The target is methylated-DNA--[protein]-cysteine S-methyltransferase from Aliarcobacter thereius.

Target sequence: MNSESKIFFSSFTIHKITFQVISYDSDLIYLSPFSKDFNKSLEFFKKELNSEYVEKNDEEFIKLKEELIEYFNNKRVSFTISYKTFGTEFQKKVWNILTTIPYGKTISYKEEASMLGNEKAFRAVANANGRNRISIIIPCHRVISHNGEIGGYTGGIDIKKELLRVESINQKY

Starting minibinder sequence: MLTLEELAAARMVAHAGDKEEKELFKQLLQKYAEQNGITVEEAEDAVDKANDDYEENLELLSKHIAKVNEQFGVEELKKLVAQ

In silico complex, binder last:
Amino acid sequence: MNSESKIFFSSFTIHKITFQVISYDSDLIYLSPFSKDFNKSLEFFKKELNSEYVEKNDEEFIKLKEELIEYFNNKRVSFTISYKTFGTEFQKKVWNILTTIPYGKTISYKEEASMLGNEKAFRAVANANGRNRISIIIPCHRVISHNGEIGGYTGGIDIKKELLRVESINQKY
Amino acid sequence: MLTLEELAAARMVAHAGDKEEKELFKQLLQKYAEQNGITVEEAEDAVDKANDDYEENLELLSKHIAKVNEQFGVEELKKLVAQ
Repeated sequence: MNSESKIFFSSFTIHKITFQVISYDSDLIYLSPFSKDFNKSLEFFKKELNSEYVEKNDEEFIKLKEELIEYFNNKRVSFTISYKTFGTEFQKKVWNILTTIPYGKTISYKEEASMLGNEKAFRAVANANGRNRISIIIPCHRVISHNGEIGGYTGGIDIKKELLRVESINQKY
Repeated sequence: MLTLEELAAARMVAHAGDKEEKELFKQLLQKYAEQNGITVEEAEDAVDKANDDYEENLELLSKHIAKVNEQFGVEELKKLVAQ
């Protein structure tokens, strides 16, 4: 009976960005700037985890909130939050590569695909970046187009630009 | 008639592409939704599922990547919008 563990969710605003968050069994499974599809994501996780227990729980996310506050105040470059990803094996490989991109650095989609072993797959890699459900901690904002243009971002280009700006401030020092 | 395979290819081109490719994909997404009597949101879900399905079979993914790289660019997306 999987229902003894609960899917917890919350929402909070940090740095003028409203985040929606979901956890299961003490692992973060969803972190995103505002999304119209939040309920769809909850239903996906209920099915994927075979769990009907969903509960708002602000206390579950205190550590995450503290780390995000530190990140936006230029006092944190990496996270200690336990998380779990859900997706295809290809998506998981792509997301694992994203976690190796250092704070304040960027790579191109082609460089990301080359790290996967197939530079020709850069469009498929970019698509997989867009399926990332754990923003910031899995740093898909750190991937840009080969010509230096921002590229896409699930939460919108303005948020991607702001994340890159926040990280560039710390790099100056 | 716009196929799901073509729409899934256009999504990959748009996600890695510039403003023009992104706008063309939006037009193709709308066209696909209208053709099939579904919402744009439902069409996006179908595209996401199609690409996930390719990713579950590495041989199919490799063939799809090759087709996208060889056959889908800005001019091909424009042709799909126009047909």

Every structure and outcome here is a computational prediction, with no assay behind it.

## Variant 1: D52T

The binder mutation D52T is predicted to destabilize the complex greatly relative to the parent, the best design so far. Asp52, in helix 3, rests against the target's Thr88, hydrogen-bonds to Gln91 and forms a salt bridge with Arg131. Threonine cannot supply that charge pairing, which may be why the variant finds no reliable binding orientation.

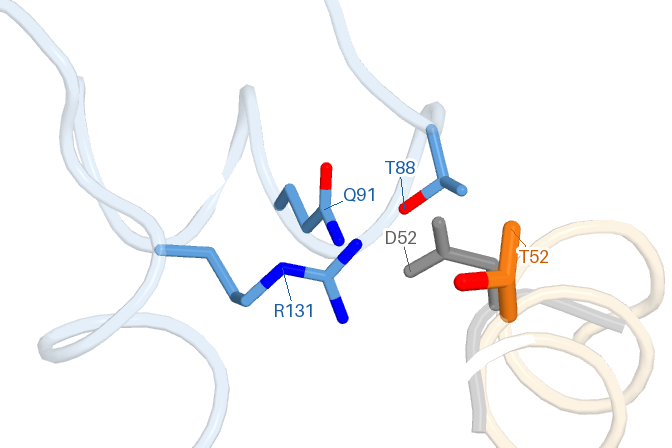
D52T near Thr88, Gln91 and Arg131, with the old side chain gray, the new one orange and target residues blue. In every panel, a dashed line is a polar contact in that particular model; the text follows the consensus of the predictions, so the two can differ.

## Variant 2: A16H/D52E

The binder bearing A16H/D52E is predicted to fall far short of the parent. In helix 1, His16 keeps alanine's contact with the target's Phe122 but trades Arg123 for Tyr109. Glu52 retains the charge yet only grazes Thr88 and Arg131, losing the hydrogen bond and salt bridge. Side-chain length probably matters at 52, though either mutation could be responsible.

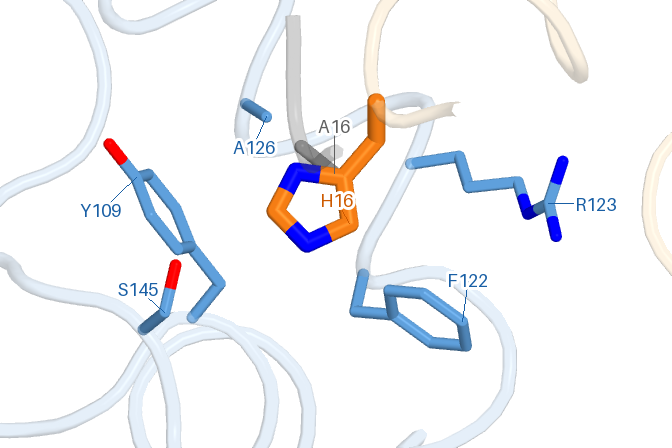
A16H near the target's Tyr109, Phe122 and Arg123.

## Variant 3: I65V

With I65V in place, predicted binding falls. Ile65, in helix 4, covers the target's Ala121 and Ala124, whereas valine reaches only Ala121. The binder's Met12 also loses contact with the target's Asn127. The shorter side chain seems to give up packing without offering anything in return.

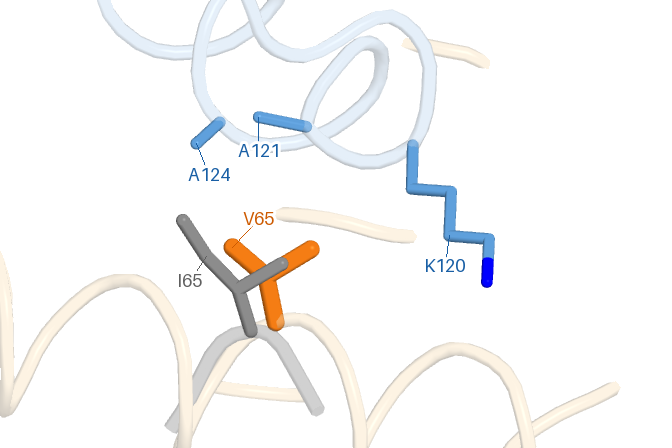
I65V near the target's Lys120, Ala121 and Ala124.

## Variant 4: V68D

According to the model, V68D sharply decreases binding. Val68, in helix 4, only brushes the target's Arg123. Although aspartate might pair with arginine, the variant has no dependable docking arrangement. So marginal a contact does not explain the loss.

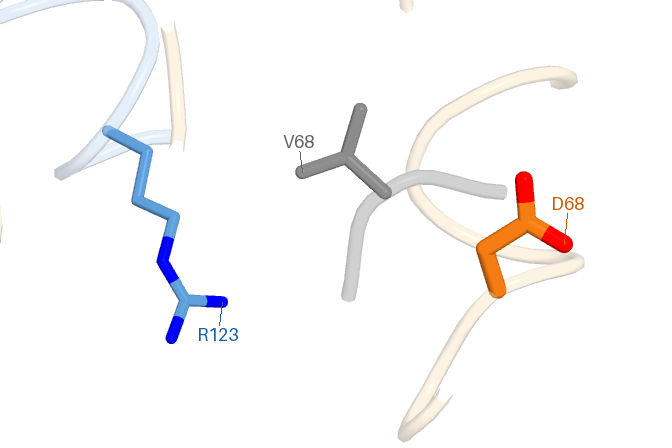
V68D near the target's Arg123, with the variant laid onto the parent's pose.

## Variant 5: I65S

For I65S, predicted binding stays about level. Serine keeps the contact with the target's Ala121 and hydrogen-bonds to the backbone of Lys120, Arg123 and Ala124, while contacts shift elsewhere. These bonds, unavailable to a valine side chain, plausibly make up for the lost packing. The starting design remains the parent.

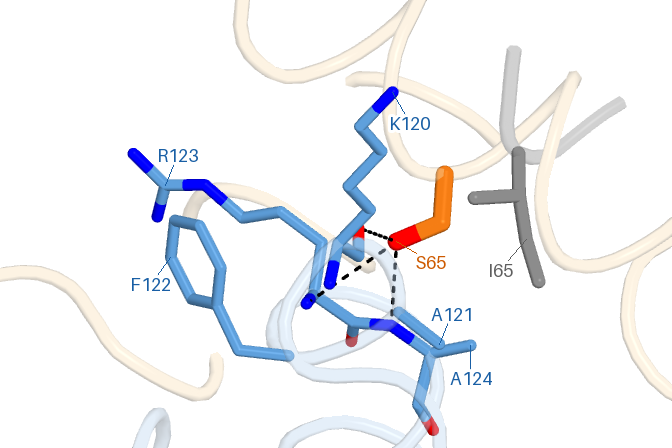
I65S near the target's Lys120, Ala121, Arg123 and Ala124.

## Variant 6: E41D

If the binder acquires E41D, the complex is expected to be more stable. Glu41, in helix 3, forms a salt bridge with the target's Lys40 but also lies close to the like-charged Asp37. The shorter aspartate gives up both and only skims Lys36 and Lys40. Relief from repulsion may outweigh the lost bridge. This variant becomes the parent.

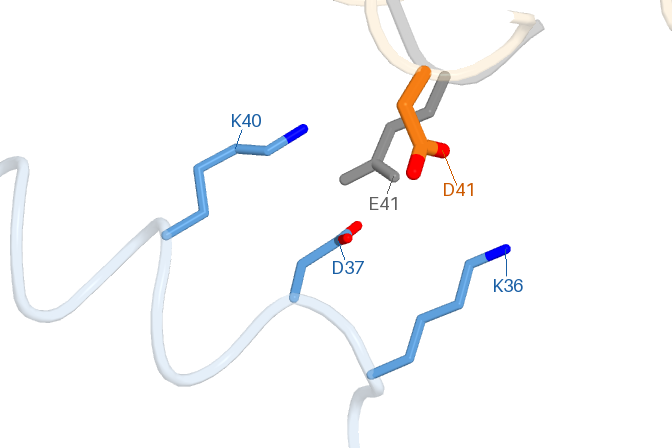
E41D near the target's Lys36, Asp37 and Lys40.

## Variant 7: A50I

A50I is predicted to destabilize the complex severely. Neither residue at this helix 3 position makes lasting contact with the target. Nearby, the target's Asn127 gains a hydrogen bond from the binder's His15 and loses contact with Met12. The effect is presumably indirect, perhaps because a bulky, branched side chain disturbs the binder's own helices.

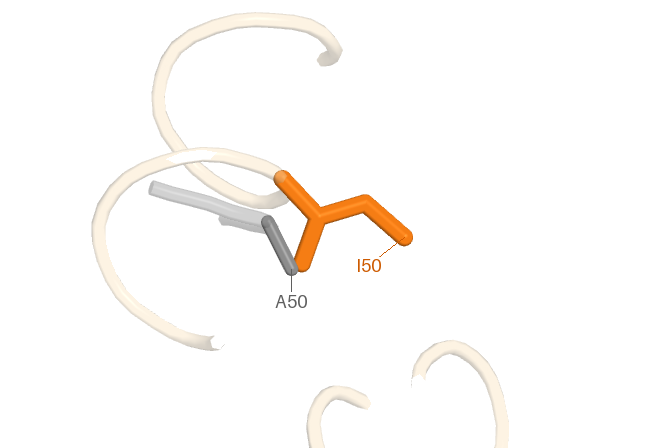
A50I, with no target residue close enough to be drawn.

## Variant 8: K22Q

The binder bearing K22Q outperforms the parent in the model. Lys22, in helix 2, hardly reaches the target's Gly151 and Gly152, while glutamine hydrogen-bonds to the Gly151 backbone. A neutral amide seems well suited to this glycine loop, which offers only backbone as a partner. The binder's His15 also gains a backbone hydrogen bond with the target's Tyr109, and its Asp48 a salt bridge with Arg131. K22Q is carried forward.

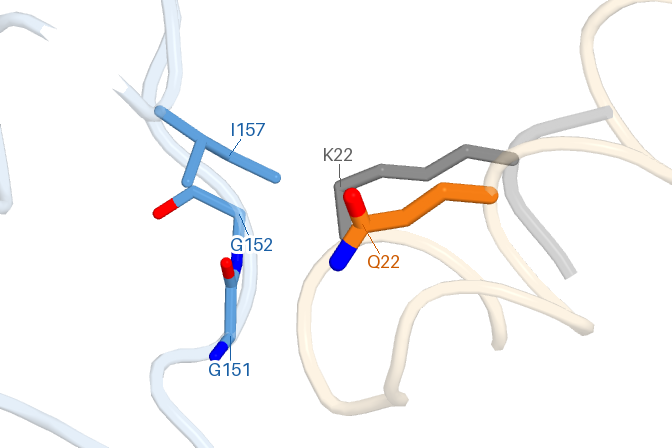
K22Q near the target's Gly151, Gly152 and Ile157.

## Variant 9: N69K

With N69K in place, predicted binding falls steeply. Asn69, in helix 4, hydrogen-bonds to the backbone of the target's Lys120. Lysine loses that bond and sets a positive charge beside Lys120, so attraction apparently gives way to repulsion.

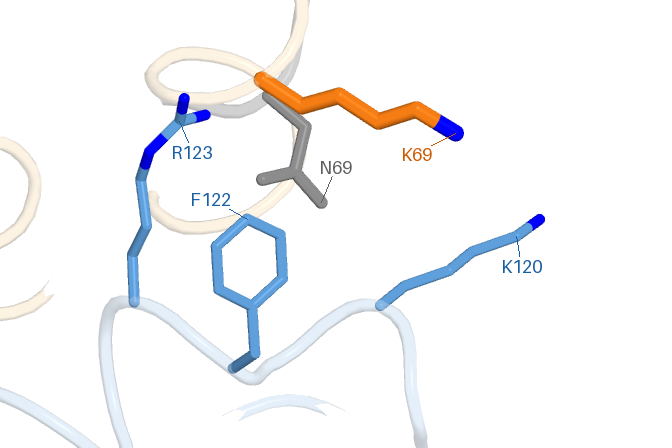
N69K near the target's Lys120, Phe122 and Arg123.

## Variant 10: L61Y

According to the model, L61Y greatly decreases binding. Leu61, in helix 4, lies against the target's Phe90. Tyrosine keeps that contact and adds Ala124, so lost contacts are not the explanation. The ring may simply be too large for the space.

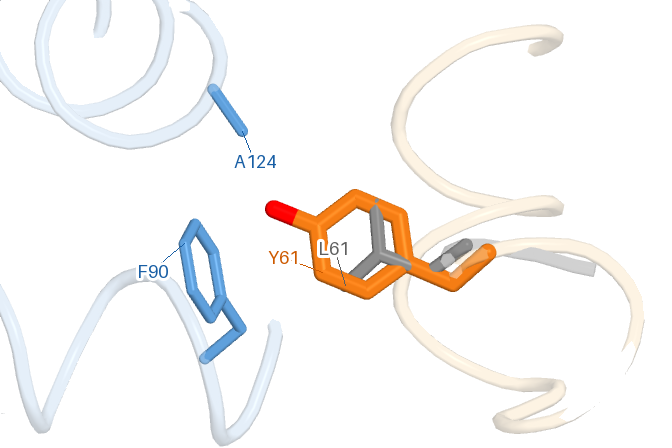
L61Y near the target's Phe90 and Ala124.

## Variant 11: H15G/N51Q

For H15G/N51Q, predicted binding goes down. His15, in helix 1, sits against the target's Ala126, Asn127 and Gly130, but glycine makes only faint contact with Tyr109 and Ala126. Position 51, in helix 3, stays peripheral to Asn127. The binder's Met12, Val13 and Glu55 also lose some packing. Glycine's missing side chain and poor helix propensity are plausible causes, though its effect is not isolated.

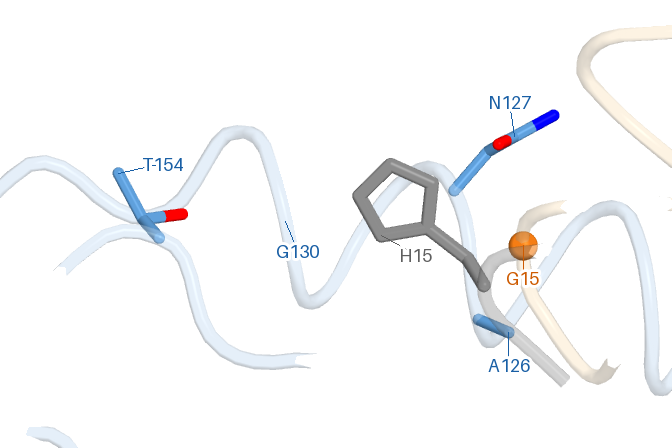
H15G near the target's Ala126, Asn127 and Gly130.

## Variant 12: H15S/N51T

If the binder acquires H15S/N51T, the complex is expected to gain stability. Ser15 gives up the target's Tyr109 and Gly130 but stays against Ala126 and Asn127 and hydrogen-bonds to the latter. Thr51, like asparagine, only grazes Asn127. The gain comes despite the binder's Arg11 approaching the target's like-charged Arg131. A small hydroxyl may suit position 15, but the credit belongs to the pair, and both mutations enter the parent.

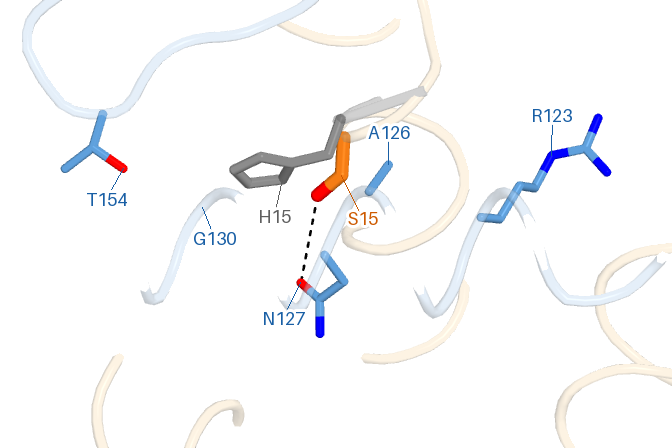
H15S near the target's Ala126, Asn127 and Gly130.

## Variant 13: V13A/E55D

V13A/E55D is predicted to destabilize the complex greatly. Position 13, in helix 1, has only marginal contact with the target's Arg123 either way. In helix 3, Asp55 still lies against Thr88, Phe90 and Gln91 and hydrogen-bonds to Gln91, but loses glutamate's bond to Thr88. The binder's Asp18 also nears the target's like-charged Glu149. Shortened reach at 55 is a likely cause, although V13A may contribute.

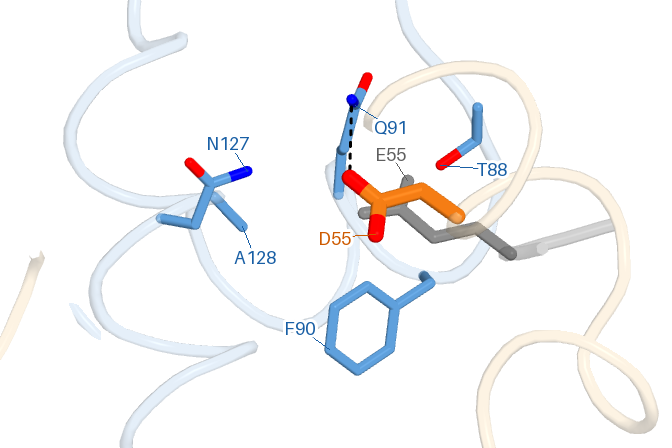
E55D near the target's Thr88, Phe90 and Gln91.

## Variant 14: S15N

The binder bearing S15N is predicted to perform far below the parent. Asparagine reproduces serine's contacts with the target's Ala126 and Asn127, hydrogen bond included, so these do not explain the drop. The binder's Met12, however, loses Asn127, as it does in several other variants predicted to bind less well. The amide may fit this spot awkwardly.

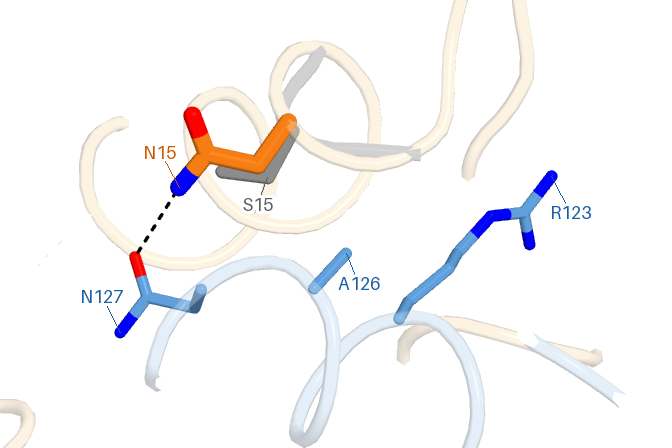
S15N near the target's Arg123, Ala126 and Asn127.

## Variant 15: V13L

With V13L in place, predicted binding stays about level. Leucine makes fuller contact with the target's Arg123, but the binder's Ser15 loses its hydrogen bond to Asn127. The changes may cancel, and the parent is retained.

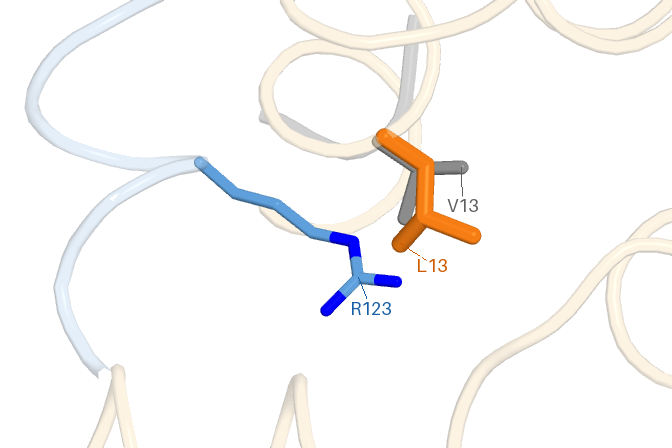
V13L near the target's Arg123.

## Variant 16: D41E/L61Q

According to the model, D41E/L61Q leaves binding essentially unaffected. Glu41 leans on the target's Lys40 without restoring the salt bridge, and Gln61 keeps leucine's contact with Phe90. The binder's Ala16 gains the target's Tyr109, while Ser15 loses its bond to Asn127. Glutamine, slimmer than tyrosine, appears tolerated at 61, though the two mutations could mask each other. Neither is kept.

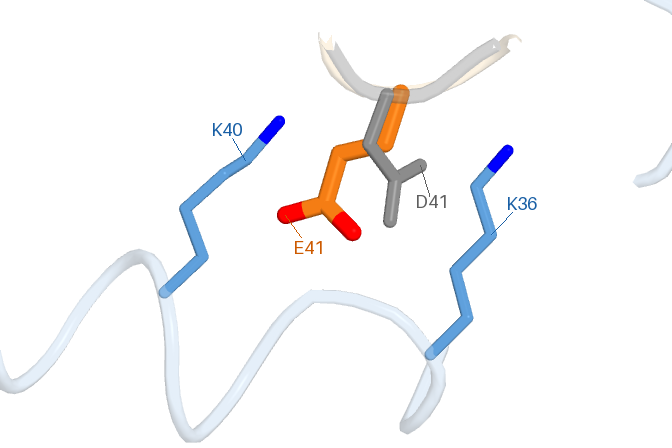
D41E near the target's Lys36 and Lys40.

## What the target favors

The best design is variant 12, which carries H15S/K22Q/E41D/N51T. It has a confidently modelled interface and is predicted to bind far better than the starting design.

Final sequence: MLTLEELAAARMVASAGDKEEQELFKQLLQKYAEQNGITVDEAEDAVDKATDDYEENLELLSKHIAKVNEQFGVEELKKLVAQ

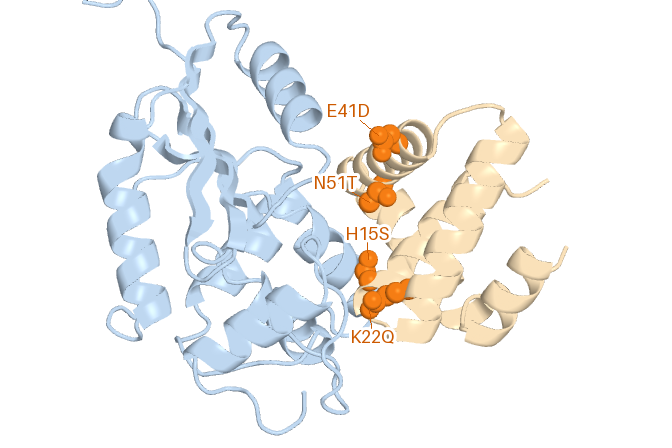
The final complex, with the target pale blue, the binder pale orange and side chains that differ from the start as orange spheres.

The predictions favor an acidic helix 3 with precise side-chain lengths. The binder's Asp52 engages the target's Gln91 and Arg131, and its Glu55 bonds to Thr88 and Gln91. Asp45 and Asp48 pair with the target's Lys40 and Arg131, respectively, while the shorter acid is preferred at binder position 41.

In helix 1, they favor Met12 against the target's Arg123, Ala124 and Asn127, with small residues at 15 and 16: serine, accompanied by Thr51, and alanine. Glutamine is preferred to lysine at 22, although its bond to the target's Gly151 is not a steady feature of the final model. In helix 4, they favor a medium-sized residue such as Leu61 against the target's Phe90, either isoleucine's packing or serine's hydrogen bonding at 65, and a neutral amide at 69 for the Lys120 backbone.

They disfavor threonine at 52, asparagine at 15, added bulk at 50 or 61, valine at 65, aspartate at 68 and lysine at 69. Glycine at 15, histidine at 16 and exchanging one acid for the other at 52 or 55 are also suspect, though each is seen only alongside another mutation.